# Minibinder replacements against an Asgard Roadblock/LAMTOR2 domain-containing protein

The target was a Roadblock/LAMTOR2 domain-containing protein from the Asgard group.

Target sequence: MIQAVYVISRSGIPIVVVDKGDENSSFSDQALFSGILTAIQSAMEEIDVGVPKFVDTKKFEVFIELSDEIAVALLRKGEIEVERQIIHEMTSEILQNISSNFPNIGDYNLLSEEQIDEIEKYVEEMIEKGDKEIAKRKATKIVSDSFW

Starting binder sequence: GKTAVERKRDGLVENLEFLRERYRREYRARREAGASEAELRRAVEEAVRSYREKKRFYDRFLDRAERKEERRAQ

This is the structural model for those sequences.
Amino acid sequence: MIQAVYVISRSGIPIVVVDKGDENSSFSDQALFSGILTAIQSAMEEIDVGVPKFVDTKKFEVFIELSDEIAVALLRKGEIEVERQIIHEMTSEILQNISSNFPNIGDYNLLSEEQIDEIEKYVEEMIEKGDKEIAKRKATKIVSDSFW
Amino acid sequence: GKTAVERKRDGLVENLEFLRERYRREYRARREAGASEAELRRAVEEAVRSYREKKRFYDRFLDRAERKEERRAQ
């Protein structure tokens, strides 16, 4: 299940954050949110600093895609039944579509409330689509493993 | 426990502190490299402007998050 998607500017400003409203995790979720923002900002401002495309934590797998203007971070629970490459592709698709449909995304001052709402709605739809795809693939793998 | 919005606020506050610490390090490095008083003053002014702008954007994000949370509660 996708737990959250963050759309973050090159300067580490969260543009859109869609999450499941999980209240069970306090410190590690806060530290992870802060750490992702800081890492993206550092990578955009310093030529020798990279941000990892994948981070595995106790609670979440974090998939990060970058462009010159924004970053997209997708957080999911680690689910061995669904290949990480599939999630990487979802994250990349979200980044590409946002960049194509909102060419001024790199200048946060120029984004209107309506544009931010549109991005948020798109991300919500992509989470829903992604969760259906994950569930479909998870069900297929469980049947396959049980058969063999 | 803390709400999801409160956790986000705390994370953004932490990031502003990291930014301030980075500006202090950059200021010291320029000073050690022999930057003039005018260059150092411009660096401080730029750092303050950048910090305030980032805080303004963080406040905008948090305001949106709070409004959205209030609608869910209703």

All structures and binding effects described here were computed, and none was measured experimentally.

## Contacts along the two binder helices

In step 1, scoring K8L with K54W suggested poorer predicted binding to the target, and the starting design was retained. On the binder's first helix, K8 had lain against target V17 and F33 and formed a salt bridge with D19. On its second, K54 had touched target I13 and hydrogen-bonded to Q41 and the S11 backbone. The variant could not be placed reliably, possibly because neither new side chain could reproduce those polar links.

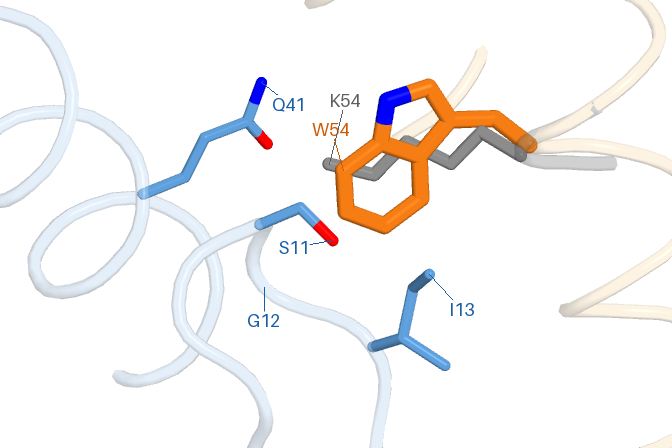
K54W, laid onto the earlier design's pose, near target S11, G12, I13 and Q41, with the old side chain gray, the new one orange and target residues blue. Throughout, dashed lines are the polar contacts of just the one model drawn; some don't hold up in repeat predictions, and the text doesn't count them.

In step 2, V13E, S50R and Y58N were together beneficial for predicted binding, and all were carried forward. Binder R50, in the second helix, formed a salt bridge with target E45 where serine had made no lasting contact. N58 only grazed target I13 and P14, giving up the tyrosine's packing and its hydrogen bond to the G12 backbone. Position 13 stayed clear of the target. The new charge pair may have outweighed the lost ring.

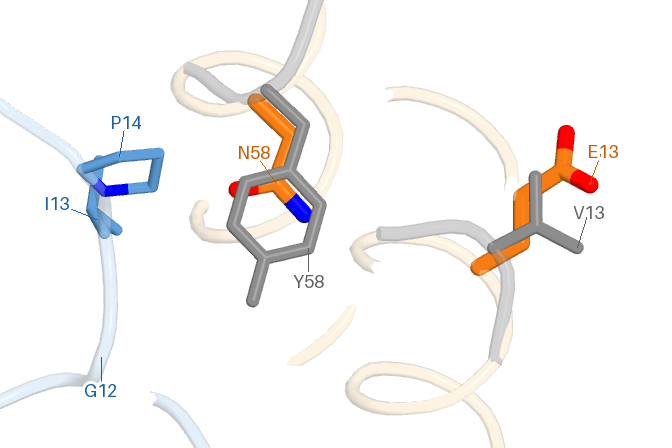
Y58N and V13E, shown with target G12, I13 and P14.

When G11Q, L12M and N15E were made in step 3, binding was expected to be far poorer than for the best design so far, and they were discarded. No dependable pose emerged. In the first helix, the backbone of binder G11 had hydrogen-bonded to target S34, L12 had rested on target P14 and F33, and N15 had bonded to target S34, T38 and Q41. Added bulk or buried charge could have disturbed this close approach.

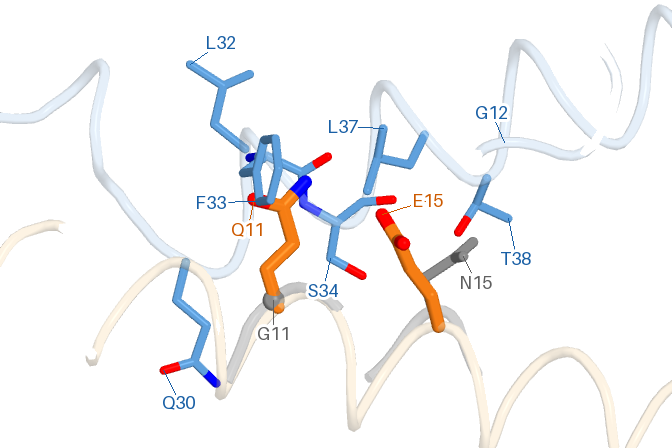
N15E and G11Q, laid onto the earlier design's pose, near target Q30, F33, S34, L37 and T38.

Scoring R22H with R56Y in step 4 suggested essentially unchanged binding in the model, so neither was adopted. Binder position 22 exchanged salt bridges to target E45 and E46 for histidine packing on I47, while position 56 lost a faint contact with target N109. Binder R60 and R64 also lost their bridges to target E113. These charge pairs appeared dispensable, or else were offset by the new packing.

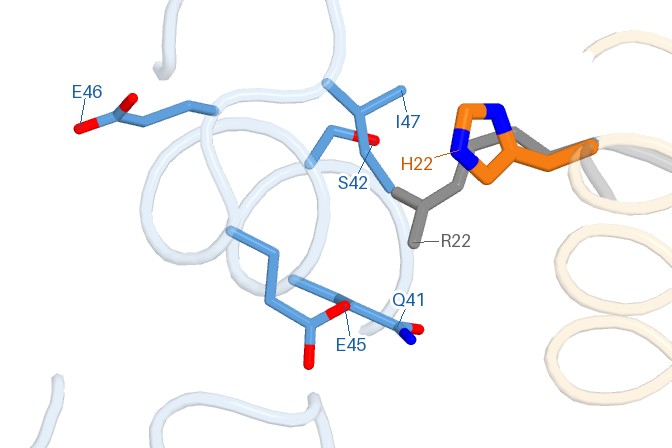
R22H beside target Q41, S42, E45, E46 and I47.

For predicted binding, the step 5 combination of A4V, F57I and F61L was very harmful and was dropped. In the second helix, binder F57 had contacted target I13, Y108 and N109, and F61 had covered target P14 and V17. A4 had made no persistent contact. The variant's position on the target was uncertain, perhaps because two smaller, branched side chains could not cover the same nonpolar surface as the rings.

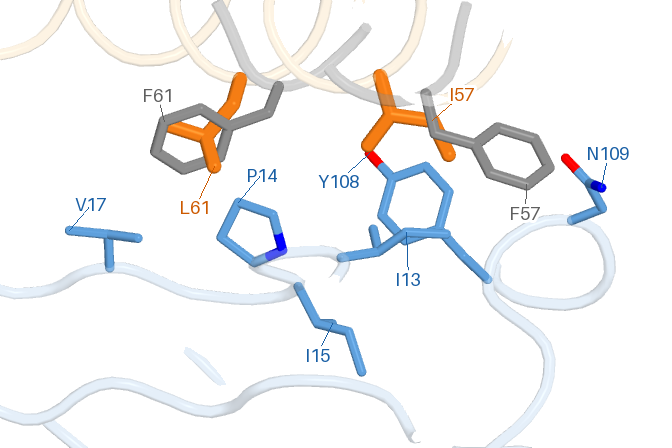
F57I and F61L with target I13, P14, I15, V17, Y108 and N109.

With N15V and R60A made in step 6, modelled binding was comparable, and the best design so far stood. Valine at binder position 15 replaced the asparagine's hydrogen bonds with packing on target S34 and L37. Alanine at 60 gave up the arginine's bridge to target E113, its packing on Y108 and its bonds to the Y108 and L111 backbones. Neither original side chain seemed essential, although opposing effects could have cancelled.

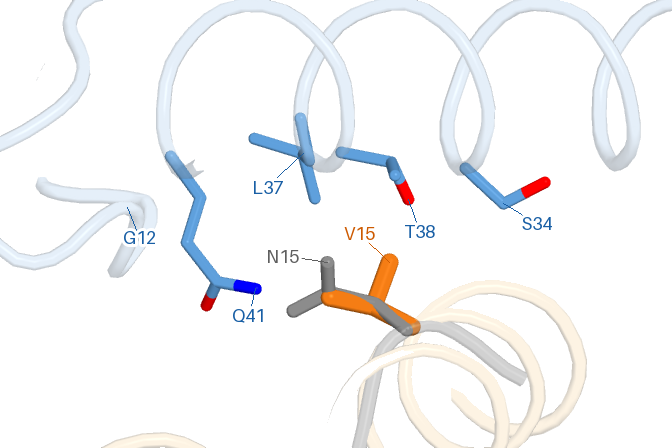
N15V facing target S34, L37, T38 and Q41.

## The first helix and its surroundings

Scoring E14D, R20K and Y23K in step 7 pointed to better predicted binding, and the three were kept. Binder E14 had leaned on target S34, whereas the shorter aspartate hydrogen-bonded to target Q30. Positions 20 and 23 had no stable target contact before or after, but nearby R22 gained a hydrogen bond to target S42. The added polar links may have helped, though no single replacement could be credited.

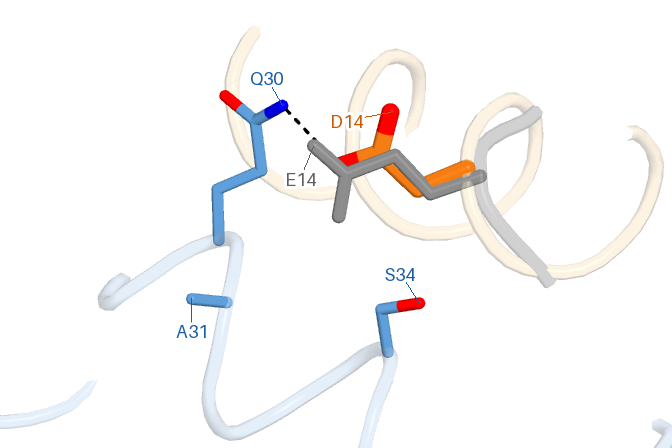
E14D next to target Q30, A31 and S34.

## The target loop from S11 to P14

In step 8, L12Y with F57Y was strongly detrimental to predicted binding and was rejected. Binder L12 had fitted against target P14 and F33, and F57 against target I13, Y108 and N109. No trustworthy pose was obtained. A tyrosine may have been too large at 12, or its hydroxyl may have lacked a partner at 57.

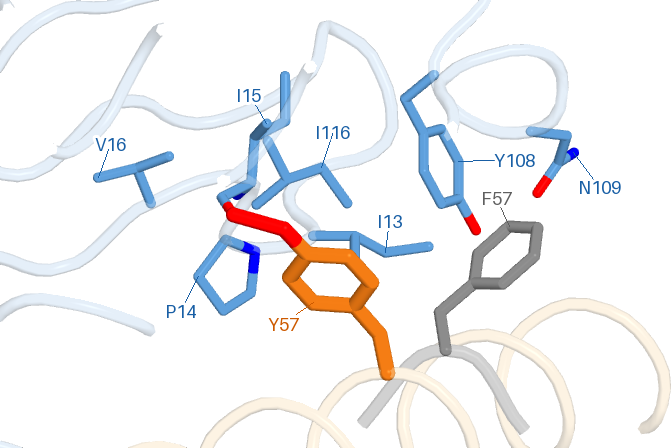
F57Y among target I13, P14, I15, Y108, N109 and I116.

Once K54L and F57G were made in step 9, binding was predicted to be better, and both were carried forward. Binder L54 packed on target G12 and I13, replacing the lysine's hydrogen bonds to the S11 and G12 backbones. G57 barely reached target I13 and Y108. Elsewhere, binder N15 gained contacts with target L37 and Q41, and K23 bridged to target E45. Leucine plausibly suited the nonpolar I13, and removing the ring may have let the helices settle differently.

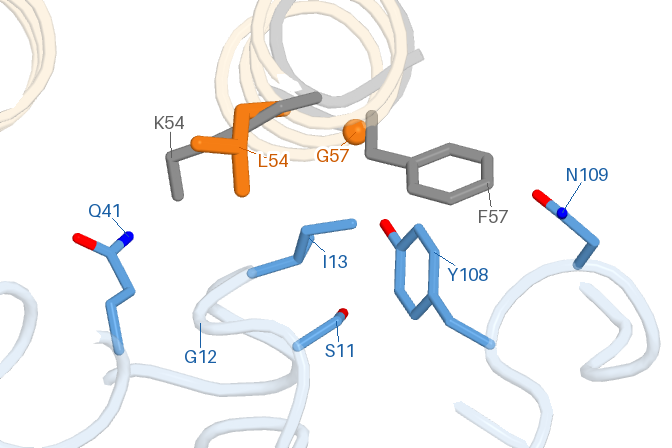
K54L and F57G with target S11, G12, I13, Q41, Y108 and N109.

Scoring L12Q, L19E and L54M in step 10 indicated weaker predicted binding, and none was retained. Binder Q12 kept the contact with target F33 but lost P14. M54 only brushed target S11, I13 and Q41, where leucine had packed on G12 and I13. Position 19, previously out of contact, now grazed target Q41. Looser packing on both sides of this loop was a plausible cause.

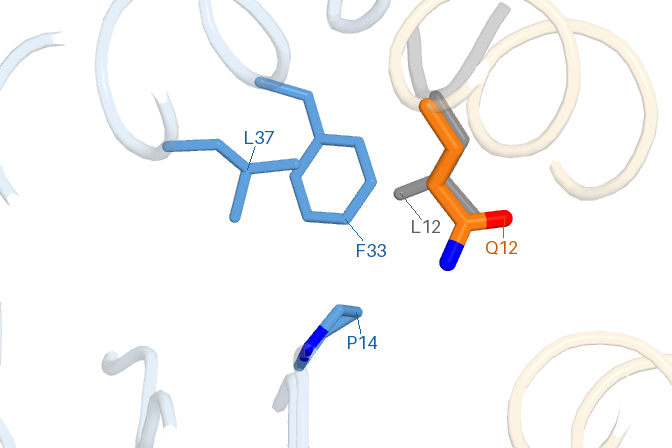
L12Q near target P14, F33 and L37.

## The edges of the interface

For computed binding, R7Y, D14W and R60W in step 11 were harmful, and the set was abandoned. Binder Y7 scarcely touched target Q30, whereas arginine had contacted S25 and the D22 backbone. W14 lay on target S34 in place of the aspartate's hydrogen bond to Q30. W60 packed on target I15, Y108 and I116 but lost the arginine's backbone bonds and E113 bridge. Aromatic surface apparently did not compensate, although step 6 argued against blaming the loss of R60 alone.

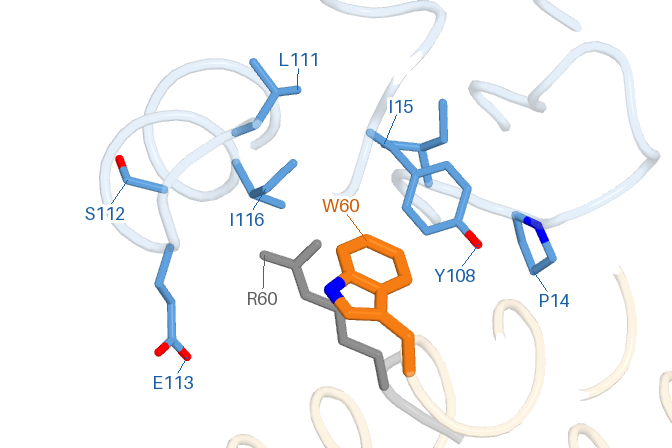
R60W with target I15, Y108, L111, E113 and I116.

When D10A, K23H and G57F were made in step 12, binding was expected to be much poorer, and they were set aside. The variant had no reliable pose. Binder D10 had touched target Q30, K23 had paired with target E45, and G57 had grazed target I13 and Y108. Phenylalanine at 57 had been accommodated in earlier designs, so any crowding would have depended on its new surroundings, including L54. The two first-helix replacements could equally have contributed.

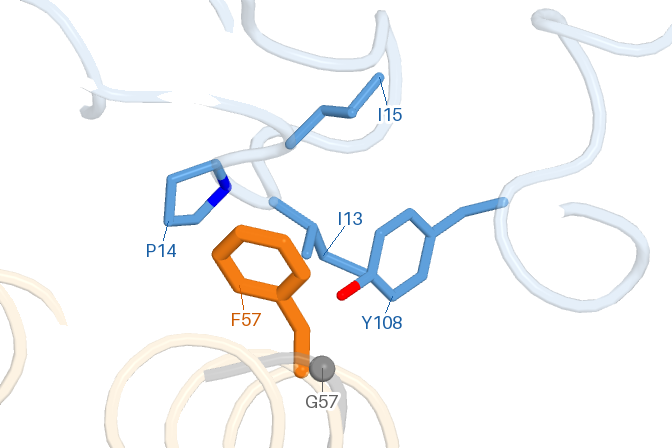
G57F, laid onto the earlier design's pose, near target I13, P14, I15 and Y108.

## Around target Q41 and E45

Scoring L19I, L54F and G57A in step 13 suggested poorer modelled binding, leaving the best design so far unchanged. Yet all three positions made closer or broader contact: binder I19 with target Q41, F54 with target S11, I13 and Q41, and A57 with target I13 and Y108. Binder R50 lost a hydrogen bond to the target S11 backbone. The contacts did not readily explain the decline.

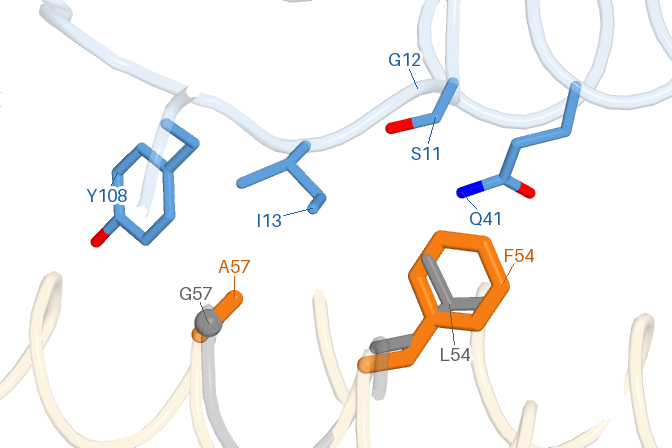
L54F and G57A with target S11, G12, I13, Q41 and Y108.

In step 14, L19F with A43L was beneficial for predicted binding, and both were adopted. Binder F19 lightly touched target Q41 and E45, which leucine had not reached, while position 43 in the second helix remained away from the target. Binder R22 moved its hydrogen bond from target S42 to Q41, F18 lost packing on target T38, and R50 again lost its S11 bond. These shifts gave no clear reason for the gain.

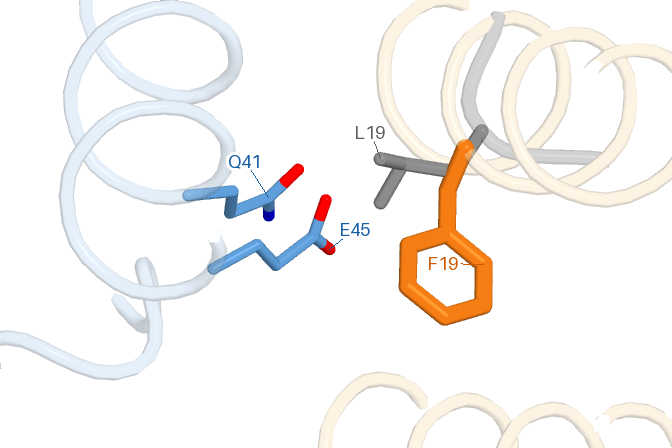
L19F beside target Q41 and E45.

## Around target Q30 and F33

With R7P and K8E made in step 15, binding was predicted to be poorer, so both were declined. Binder P7 only skimmed target Q30, where arginine had rested on S26. E8 still touched target F33 but lost V17 and the salt bridge to D19. Glutamate may have been repelled by that aspartate, and proline may have distorted the first helix.

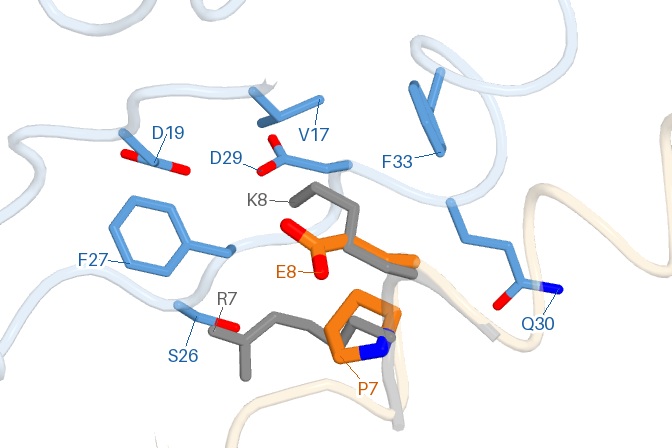
K8E and R7P with target V17, D19, S26, Q30 and F33.

Scoring D14E with F18H in step 16 suggested about the same predicted binding, and they were not kept. Binder E14 preserved the hydrogen bond to target Q30 and added contact with S34. H18, like phenylalanine, hardly touched target S34 and T38. Binder R7 lost its contact with target S26, and G11 its backbone bond to S34. Either acid appeared able to serve at position 14.

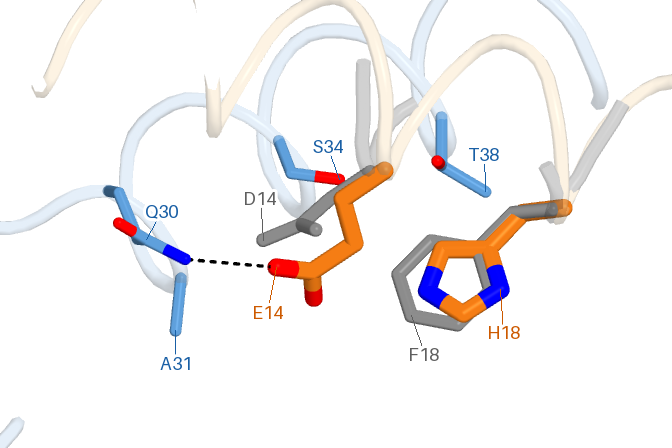
D14E and F18H near target Q30, A31, S34 and T38.

## The complete interface

The best design overall came from step 14 and carried V13E, E14D, L19F, R20K, Y23K, A43L, S50R, K54L, F57G and Y58N. It was predicted to bind far better than the starting design, with a confidently modelled interface.

Final binder sequence: GKTAVERKRDGLEDNLEFFKERKRREYRARREAGASEAELRRLVEEAVRRYRELKRGNDRFLDRAERKEERRAQ

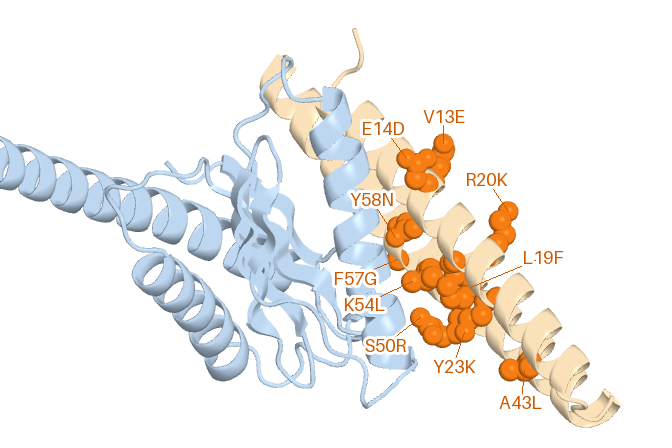
The whole final complex, with the target pale blue, the binder pale orange and side chains that differ from the start as orange spheres.

The predictions favored a nonpolar center, with binder L12 on target P14 and F33, F61 on target P14 and V17, and L54 on target I13, accompanied by glycine at binder position 57. Along the target's helix, they favored binder G11 close to S34, asparagine or valine at binder 15 near L37, and an acid at binder 14 for Q30.

Around this center, the favored design met target acids with basic binder residues: K8 for D19; R22, K23 and R50 for E45; and R60, R64, R67 and K68 for the E113, D117 and E120 patch. R22 and R60 could each be replaced with little predicted change in the combinations tried.

The predictions disfavored sets that removed K8, replaced L12 or F61, enlarged G11 or G57, put an acid at binder 15, or placed aromatics or methionine at binder 54. Because every step combined replacements, these preferences remained inferences, and additional contact alone did not ensure better predicted binding.